Antibody mutations against SpoVG

The target is a septation protein SpoVG family protein from Pygmaiobacter massiliensis.

Target sequence: MNFKVLEFQRLNTKGTCKALATVQFEGCLLVEGIKLLKLPSGYRLSMPTRKAADCYHEIVKITAPEVSKSLRRTLIEEYEEKGEHHAARPI

Starting heavy and light variable domains, each numbered sequentially: VH: EVQLVQSGAEVKKPGESLKISCKASGYTFTSYYIGWVRQMPGKGLEWMGIIDPSDSDTRYSPSFQGQVTISADKSISTAYLQWSSLKASDTAMYYCARLDPRAIKLDYWGQGTLVTVSS VL: DIQMTQSPSSLSASVGDRVTITCQASQDIRDFLNWYQQKPGKAPKLLIYDADDLQTGVPSRFSGSGSGTDFTLTISSLQPEDIATYYCQQTYSEDDFTFGQGTKVEIK

Modelled complex:
């Protein structure tokens, strides 16, 4: 599955969410609000969610592990190696 | 070459305090995390917790919360594991390992520190 | 709390045999699964990370597979130096990176 990062916004926060991304899959599906999290345990992706009852549920899921892994690595590279590309806003 | 060198073996009595060390070299210390793993004699590996040395943010396994303290001194590239009051059940091998937060993997390990706690 | 169960607990095989070790998670952990080798008297060594990625410097006879709850470590042709205990570890949890209980591999 081919994907392209169309938008990448670094967040200058003390929280775990470090970036937001918009990703286009197969040239035809756009997914907004993909989060790059930096937890004490390492980097994670969070897909878009909705609130249902008392918790948040991902409404987009990547079921192919190779695609999920490739996307995670792509966003980490964008965050760490191109830190000056999209300057973080002051908090 | 990445190296994690741990402090030497310890023989202690119940109730004594102890602080063991893990000195890192060969990489930028604050760019990786340090995790601690316990292995009791003849047993498997147990996760204890992790520290980000850049800001000292620390997370403990629920089994070890309140039992040990994990800390780091980034000025000398060293992580620590400490007990305020040792128990005989703390007798084990203790490993530090470097965690790569990019892939969440323990890619380099210290040689281990044997801690023996007996009356 | 995520429990990791390895099978078998131990095995004995001949040099050149294909060896398969399995690891089962108590819940879906996606691909957040690592494999380690620990030789007697030594620190553990990382073999596989993210379920199926080979760590640099690890022989290509080692491979990992699986996602979700069921994972496999395969040694395509067992060598004498592969005598060790093998551990899986989940890294899905934020606060508890639990290991499996280990699988001891011996040569017949």
């Amino acid at each position: 599955m081919n994907f392209k990062v169309l938008e990448f916004q670094r967040l200058n926060t003390k929280g775990t969410c470090k970036a937001l991304a918009t990703v286009q899959f197969e040239g035809c599906l756009l997914v907004e609000g993909i989060k790059l999290l930096k937890l004490p345990s390492g980097y994670r992706l969070s897909m878009p969610t909705r609130k249902a009852a008392d918790c948040y549920h991902e409404i987009v899921k990547i079921t192919a592990p190779e695609v999920s892994k490739s996307l995670r690595r792509t966003l980490i590279e964008e965050y760490e190696e191109k830190g000056e590309h999209h300057a973080a806003r002051p908090i | 070459e990445v190296q994690l060198v741990q402090s030497g073996a310890e023989v202690k009595k119940p109730g004594e305090s102890l602080k063991i060390s893990c000195k890192a070299s060969g990489y930028t210390f604050t760019s990786y995390y340090i995790g601690w793993v316990r292995q009791m004699p003849g047993k498997g590996l147990e996760w204890m917790g992790i520290i980000d040395p850049s800001d000292s943010d620390t997370r403990y396994s629920p089994s070890f919360q309140g039992q040990v303290t994990i800390s780091a001194d980034k000025s000398i590239s060293t992580a620590y594991l400490q007990w305020s009051s040792l128990k005989a059940s703390d007798t084990a091998m203790y490993y530090c390992a470097r965690l790569d937060p990019r892939a969440i993997k323990l890619d380099y390990w210290g040689q281990g520190t044997l801690v023996t706690v007996s009356s | 709390d995520i429990q990791m169960t390895q099978s078998p607990s131990s095995l004995s095989a001949s040099v050149g045999d294909r060896v398969t070790i399995t690891c089962q998670a108590s819940q879906d952990i996606r691909d957040f699964l690592n494999w380690y080798q620990q030789k007697p008297g030594k620190a553990p060594k990382l073999l596989i990370y993210d379920a199926d990625d080979l760590q640099t410097g690890v022989p290509s006879r080692f491979s990992g597979s699986g996602s979700g709850t069921d994972f496999t470590l395969t040694i395509s042709s067992l060598q004498p130096e592969d005598i060790a205990t093998y551990y899986c570890q989940q890294t899905y949890s934020e606060d508890d990176f639990t290991f499996g209980q280990g699988t001891k591999v011996e040569i017949k």

All structures and binding effects here are computed, not measured, and may be mistaken.

1. What does mutating heavy leucine 99 to phenylalanine, in CDR-H3, do? Prediction: The calculation strongly favors it. The starting antibody has no reliable modelled placement, whereas this one settles with Phe99 against target Ser41. The flat ring may give that target loop a firm surface to rest on. This becomes the baseline.

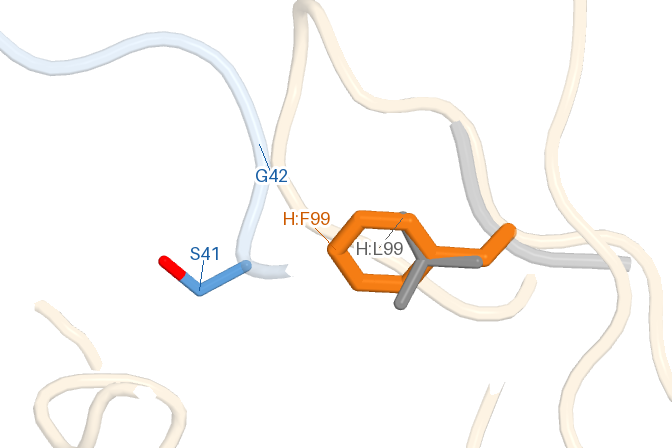
Heavy leucine 99 to phenylalanine near target Ser41 and Gly42, with the old side chain gray, the new one orange and target residues blue. Only one of the repeated predictions is pictured each time, with dashes for its possible hydrogen bonds; a bond that most other predictions lack is treated as absent in the text.

2. How does light aspartate 53 to tyrosine, in CDR-L2, fare? Prediction: Predicted affinity falls. Asp53 forms salt bridges with Lys69 and Arg73 on a target helix, while tyrosine only lies against them. Light Asp31 picks up a salt bridge to target Lys69, but that apparently cannot replace the lost charge pairing. Asp53 stays.

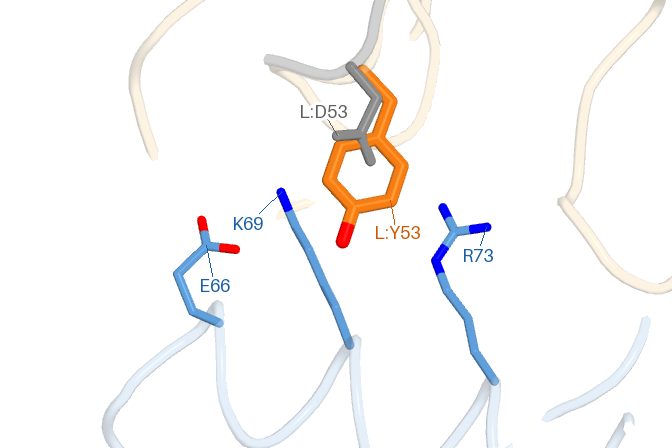
Light aspartate 53 to tyrosine, with target Glu66, Lys69 and Arg73.

3. What follows from heavy phenylalanine 99 to methionine? Prediction: It comes out behind. The ring's contact with target Ser41 gives way to glancing touches along Pro40, Ser41 and Gly42. Together with the leucine result, this suggests that aromatic shape matters here beyond hydrophobicity. Phe99 is kept.

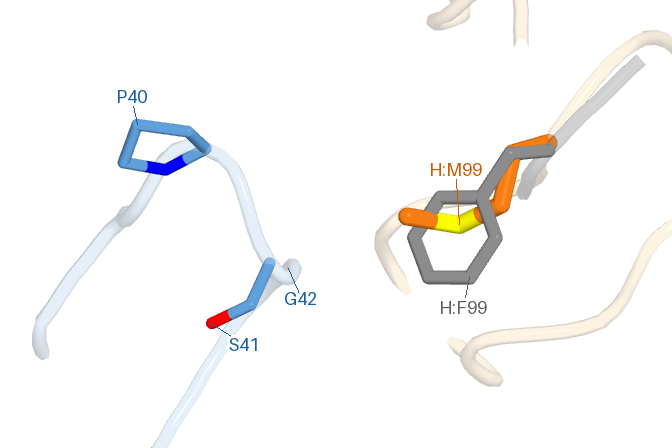
Heavy phenylalanine 99 to methionine, with target Pro40, Ser41 and Gly42.

4. What about heavy aspartate 57 to glycine, light aspartate 31 to leucine and light phenylalanine 32 to leucine together? Prediction: The variant is predicted to bind better. In CDR-L1, Leu31 extends the old contact with target Pro65 to Glu66 and Lys69. Neighboring light Arg30 gains contact with target Pro65 and a hydrogen bond to the Ile62 backbone. Light Leu32 only grazes target Arg44, where phenylalanine rested, and heavy Gly57 gives up a faint touch on target Pro40. A closer fit to the helix could explain the gain, though no mutation is isolated. All three enter the baseline.

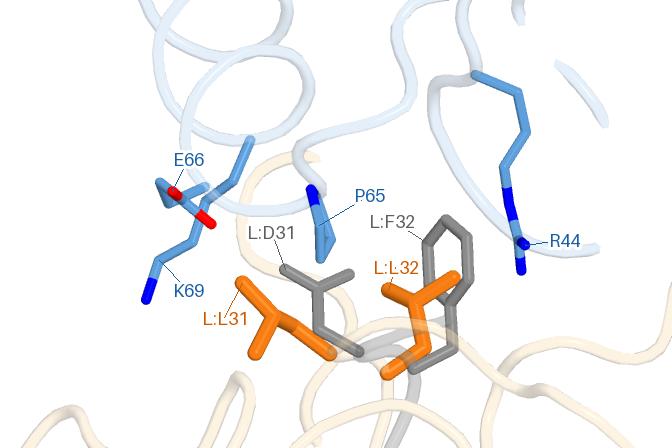
Light aspartate 31 and phenylalanine 32, each to leucine, with target Arg44, Pro65, Glu66 and Lys69.

5. What is the effect of light aspartate 50 to glutamine, in CDR-L2? Prediction: The predicted effect is strongly negative. Glutamine keeps the contact and backbone hydrogen bond with target Lys69 but loses the salt bridges to Arg72 and Arg73. Light Asp53 also loses its bridge to target Arg73, and other contacts loosen. This basic patch seems to need charge, not just polarity, so Asp50 remains.

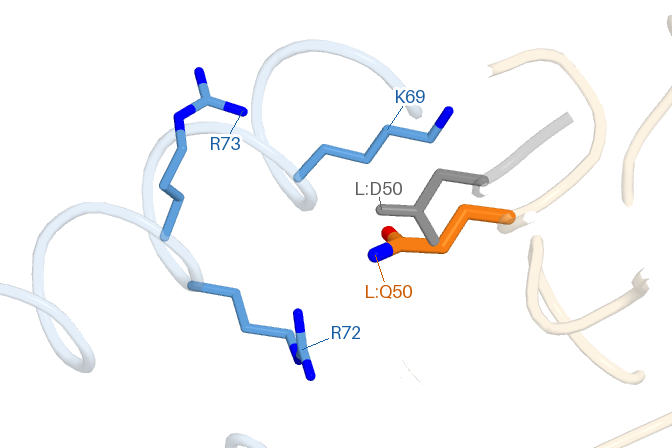
Light aspartate 50 to glutamine, with target Lys69, Arg72 and Arg73.

6. How do heavy serine 54 to glutamate, light leucine 31 to aspartate and light leucine 32 to phenylalanine combine? Prediction: They come out far behind. Light Phe32 regains target Arg44, but light Asp31 reaches only Pro65, and light Arg30 loses target Ile62 and Pro65. Heavy position 54 has no lasting contact either way. This points to the light leucines as the useful part of trial 4, although the added glutamate clouds the comparison. The baseline holds.

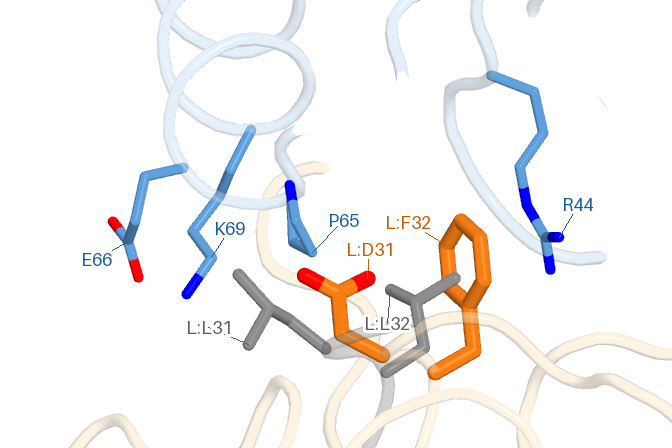
Light leucine 31 to aspartate and leucine 32 to phenylalanine, with target Arg44, Pro65, Glu66 and Lys69.

7. What comes of heavy arginine 102 to serine, light leucine 31 to methionine and light aspartate 53 to serine? Prediction: The calculation disfavors the set. Heavy Arg102 lies along target Tyr43, Ile76 and Glu80, forming a salt bridge with the last. Serine keeps only hydrogen bonds, to target Arg72 and Glu80. Light Ser53 likewise trades salt bridges for hydrogen bonds to target Lys69 and Arg73, while light Met31 preserves leucine's contacts. The serines are the likelier cost, and nothing is adopted.

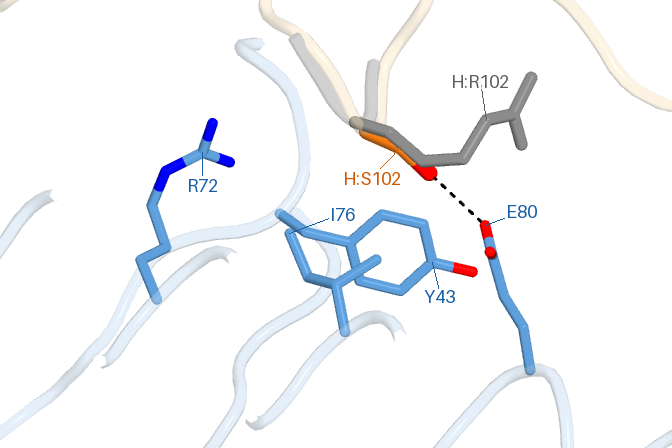
Heavy arginine 102 to serine, with target Tyr43, Arg72, Ile76 and Glu80.

8. Where do light leucine 31 to glutamine, threonine 91 to aspartate and phenylalanine 97 to isoleucine lead? Prediction: Predicted affinity falls sharply. Gln31 misses target Glu66, and light Arg30 loses its hold on target Ile62, Pro65 and Ser68. In CDR-L3, Ile97 fails to reach target Ser41 as the ring did, while Asp91 retains the backbone hydrogen bond to target Arg44. Losses in both loops may contribute, and the baseline is unchanged.

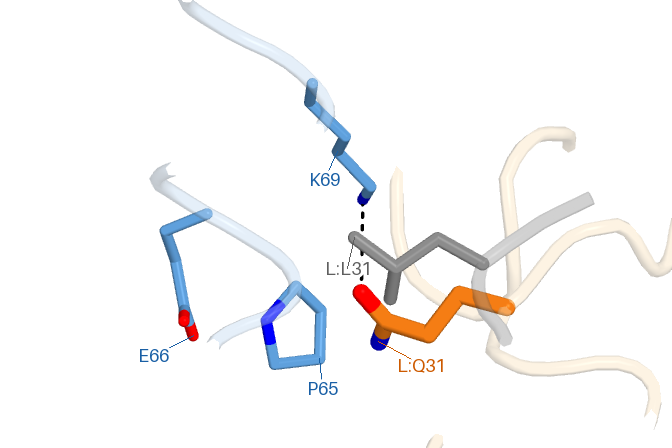
Light leucine 31 to glutamine, with target Pro65, Glu66 and Lys69.

9. What happens with heavy tyrosine 33 to leucine, in CDR-H1? Prediction: It is predicted to bind far worse. Tyr33 rests against target Lys38 and Pro40 and hydrogen bonds to the Leu39 backbone. Leucine's side chain cannot make that bond, but the variant has no dependable modelled position, so the cause of so large a drop is unclear. Tyr33 stays.

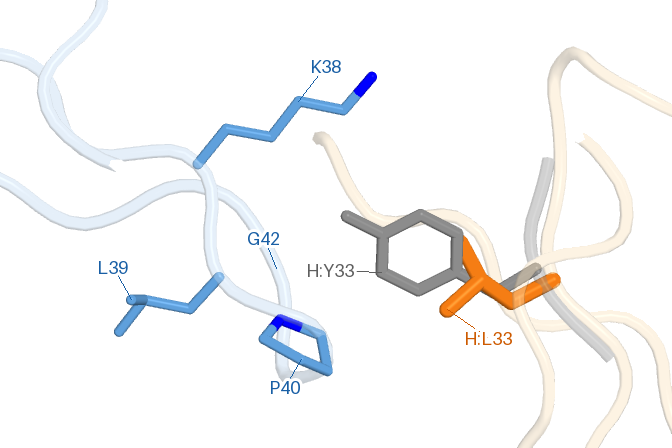
Heavy tyrosine 33 to leucine, with target Lys38, Leu39, Pro40 and Gly42.

10. And heavy tyrosine 33 to glycine, with light arginine 30 to methionine and light serine 93 to aspartate? Prediction: Predicted affinity is about the same. Gly33 loses all of tyrosine's contacts, Met30 keeps target Pro65 without the hydrogen bonds to Ile62 and Ser68, and Asp93 just brushes target Arg44. Meanwhile, heavy Asp52 reaches target Pro40, and light Glu94 engages target Leu39 and Ser41. Glycine may leave room for compensating contacts that leucine does not. The baseline stands.

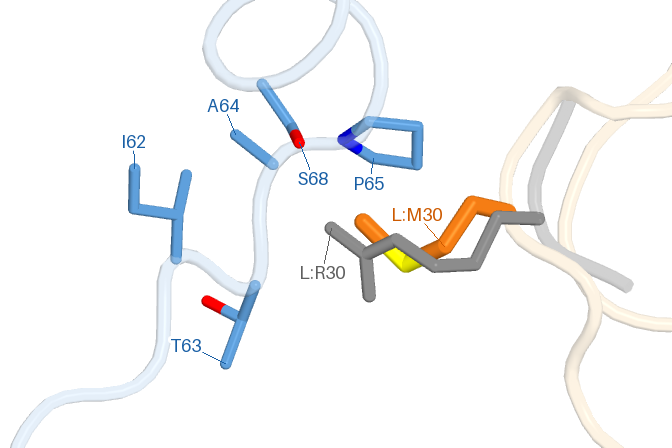
Light arginine 30 to methionine, with target Ile62, Pro65 and Ser68.

11. What results from heavy isoleucine 104 to proline, light aspartate 50 to histidine and light tyrosine 92 to isoleucine? Prediction: The combination is strongly disfavored by the calculation, which cannot place it reliably. In the baseline, Ile104 touches target Arg44 and Arg72, Asp50 pairs with target Arg72 and Arg73, and Tyr92 makes a backbone hydrogen bond with target Arg44. Losing the acid, as in trial 5, could hurt, and proline may distort CDR-H3. None is kept.

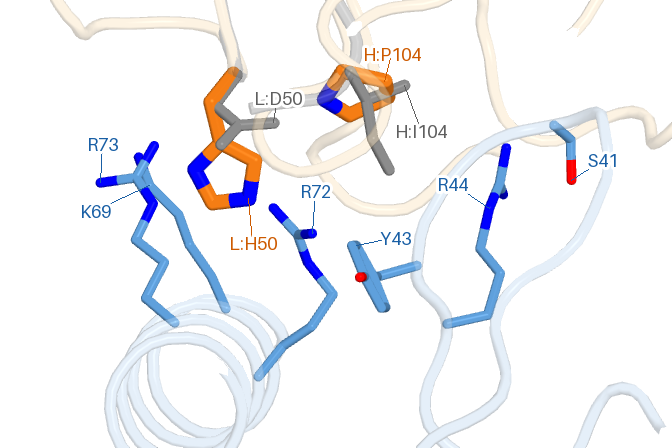
Light aspartate 50 to histidine and heavy isoleucine 104 to proline, laid onto the baseline's pose, with target Arg44, Lys69, Arg72 and Arg73.

12. How does heavy isoleucine 104 to leucine, in CDR-H3, compare? Prediction: It comes out ahead. Leu104 keeps target Arg72 and exchanges Arg44 for Gly42, which heavy Tyr33 now also touches. Heavy Ile50 and Arg59 lose target Pro40, so the contacts alone do not settle the reason. Branching farther from the backbone may seat the side chain better against the target loop. Leu104 joins the baseline.

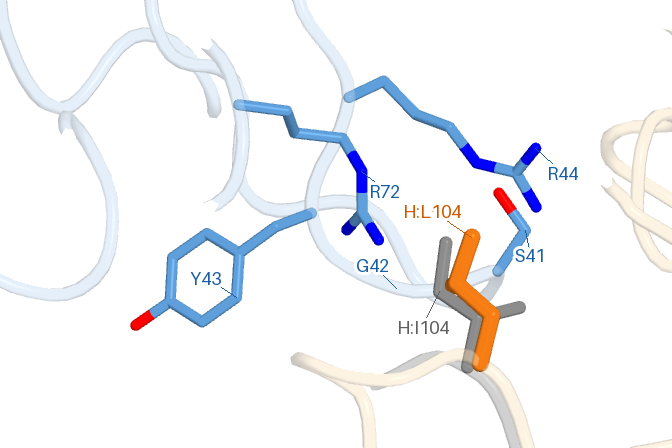
Heavy isoleucine 104 to leucine, with target Gly42, Arg44 and Arg72.

13. What does light leucine 31 to isoleucine do? Prediction: The predicted effect is negative. Isoleucine retains target Pro65 and Lys69 but misses Glu66. Contacts shift elsewhere too: heavy Leu104 moves from target Arg72 to Arg44, and heavy Arg102 loses its hydrogen bond with target Arg72. Equal size and hydrophobicity evidently do not guarantee the same fit. Leu31 remains.

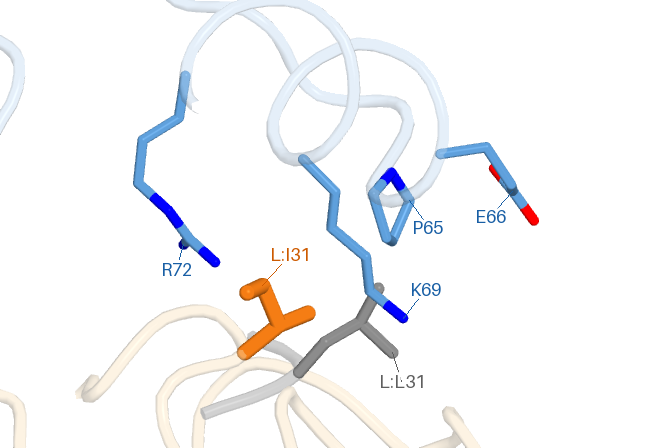
Light leucine 31 to isoleucine, with target Pro65, Glu66, Lys69 and Arg72.

14. What about heavy tyrosine 33 to glycine and light arginine 30 to methionine, now with light serine 93 to alanine? Prediction: The set comes out roughly level in the prediction. Tyrosine's contacts and arginine's hydrogen bonds disappear again, while Ala93 keeps the backbone hydrogen bond to target Arg44. Heavy Ile50 and Asp52 reach target Pro40, and Asp52 forms a salt bridge with target Lys38, plausibly offsetting the losses. The baseline is retained.

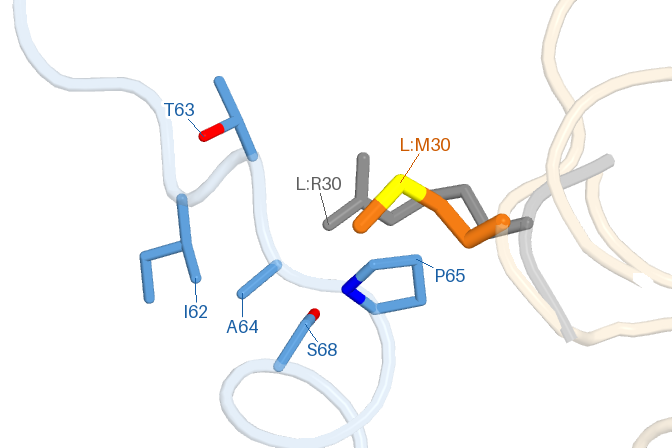
Light arginine 30 to methionine, beside target Ile62 through Pro65 and Ser68.

15. How do heavy proline 101 to tyrosine, heavy arginine 102 to leucine and light leucine 31 to aspartate fare? Prediction: The variant is predicted to bind much worse, and its placement is uncertain. Pro101 had a backbone-to-backbone hydrogen bond with target Tyr43, which may depend on loop shape. Leu102 cannot pair with target Glu80, and Asp31 puts an acid near target Glu66. Any of these could contribute, and all are dropped.

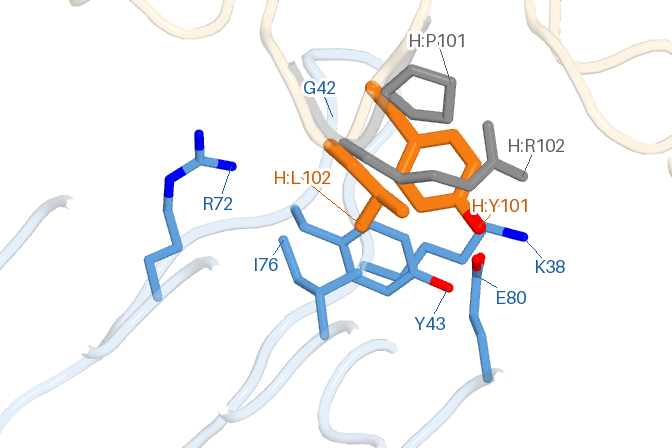
Heavy proline 101 to tyrosine and arginine 102 to leucine, laid onto the baseline's pose, with target Tyr43, Arg72, Ile76 and Glu80.

16. What is the outcome of light glutamate 94 to phenylalanine, in CDR-L3? Prediction: Predicted affinity falls. The ring keeps target Leu39 and adds Arg44, while heavy Tyr33 loses target Gly42. The contacts do not clearly explain the decline, though an acid may suit the basic surroundings better. Glu94 is kept.

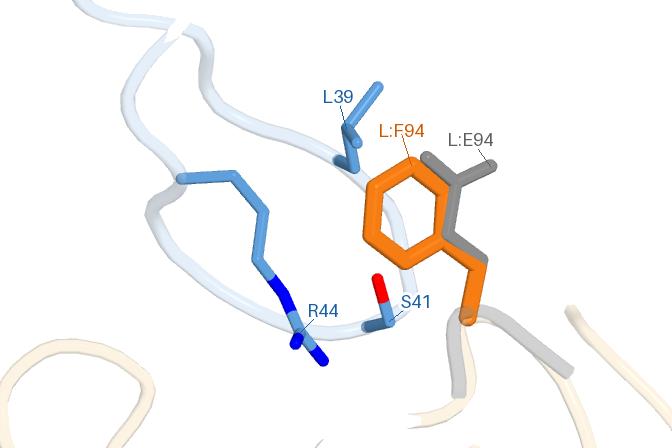
Light glutamate 94 to phenylalanine, with target Leu39, Ser41 and Arg44.

17. What follows from heavy leucine 104 to asparagine, light arginine 30 to glycine and light leucine 31 to arginine? Prediction: They come out far behind, without a trustworthy modelled complex. Asn104 replaces a nonpolar contact with target Gly42 and Arg72, Gly30 removes the side chain reaching target Ile62 and Ser68, and Arg31 brings positive charge near target Lys69. Their shares cannot be separated, and the baseline holds.

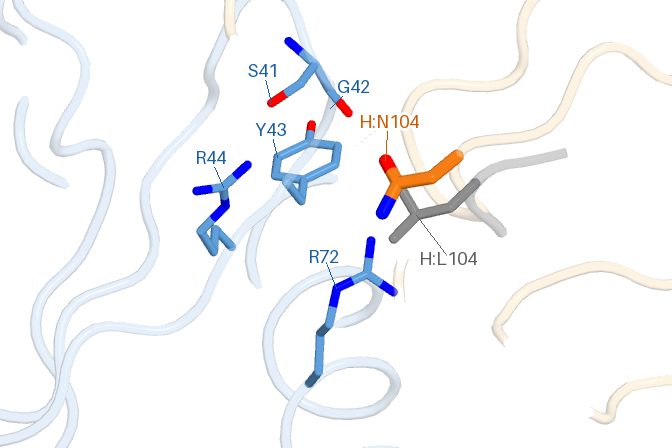
Heavy leucine 104 to asparagine, with target Gly42, Arg44 and Arg72.

The best design is the baseline from trial 12, carrying heavy Gly57, Phe99 and Leu104 and light Leu31 and Leu32. It is predicted to bind far better than the start, with a confidently modelled interface.

Final sequences: VH: EVQLVQSGAEVKKPGESLKISCKASGYTFTSYYIGWVRQMPGKGLEWMGIIDPSDSGTRYSPSFQGQVTISADKSISTAYLQWSSLKASDTAMYYCARFDPRALKLDYWGQGTLVTVSS VL: DIQMTQSPSSLSASVGDRVTITCQASQDIRLLLNWYQQKPGKAPKLLIYDADDLQTGVPSRFSGSGSGTDFTLTISSLQPEDIATYYCQQTYSEDDFTFGQGTKVEIK

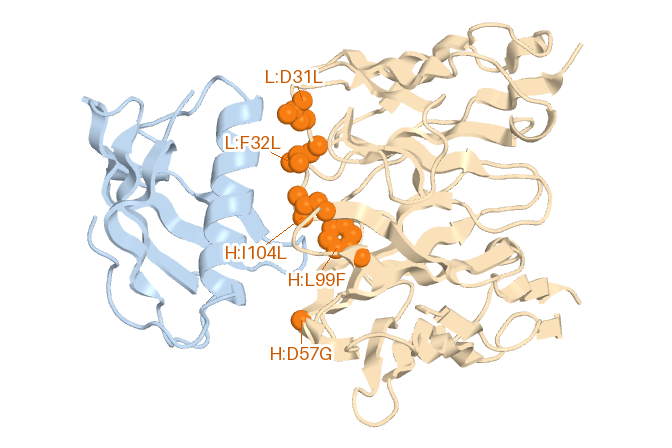
The final complex, with the target pale blue, the antibody pale orange and side chains that differ from the start as orange spheres.

What does this target want from a binder? Around its Ser41 and Gly42, the predictions favor an aromatic ring at heavy 99 and leucine at heavy 104, with light Phe97 also in contact. Backbone hydrogen bonds link heavy Pro101 to target Tyr43 and light residues 91 to 93 to target Arg44. On the helices, the predictions favor acids at light 50 and 53 facing target Lys69 and Arg73, and leucine at light 31 across target Pro65, Glu66 and Lys69. They also appear to favor heavy Arg102 reaching target Glu80, though it is changed only in combinations.

The predictions disfavor neutralizing those acids, leucine or methionine at heavy 99, leucine at heavy 33, isoleucine at light 31 and phenylalanine at light 94. Heavy Tyr33 and light Arg30 contribute contacts, yet glycine and methionine are tolerated there together, apparently because neighbors compensate.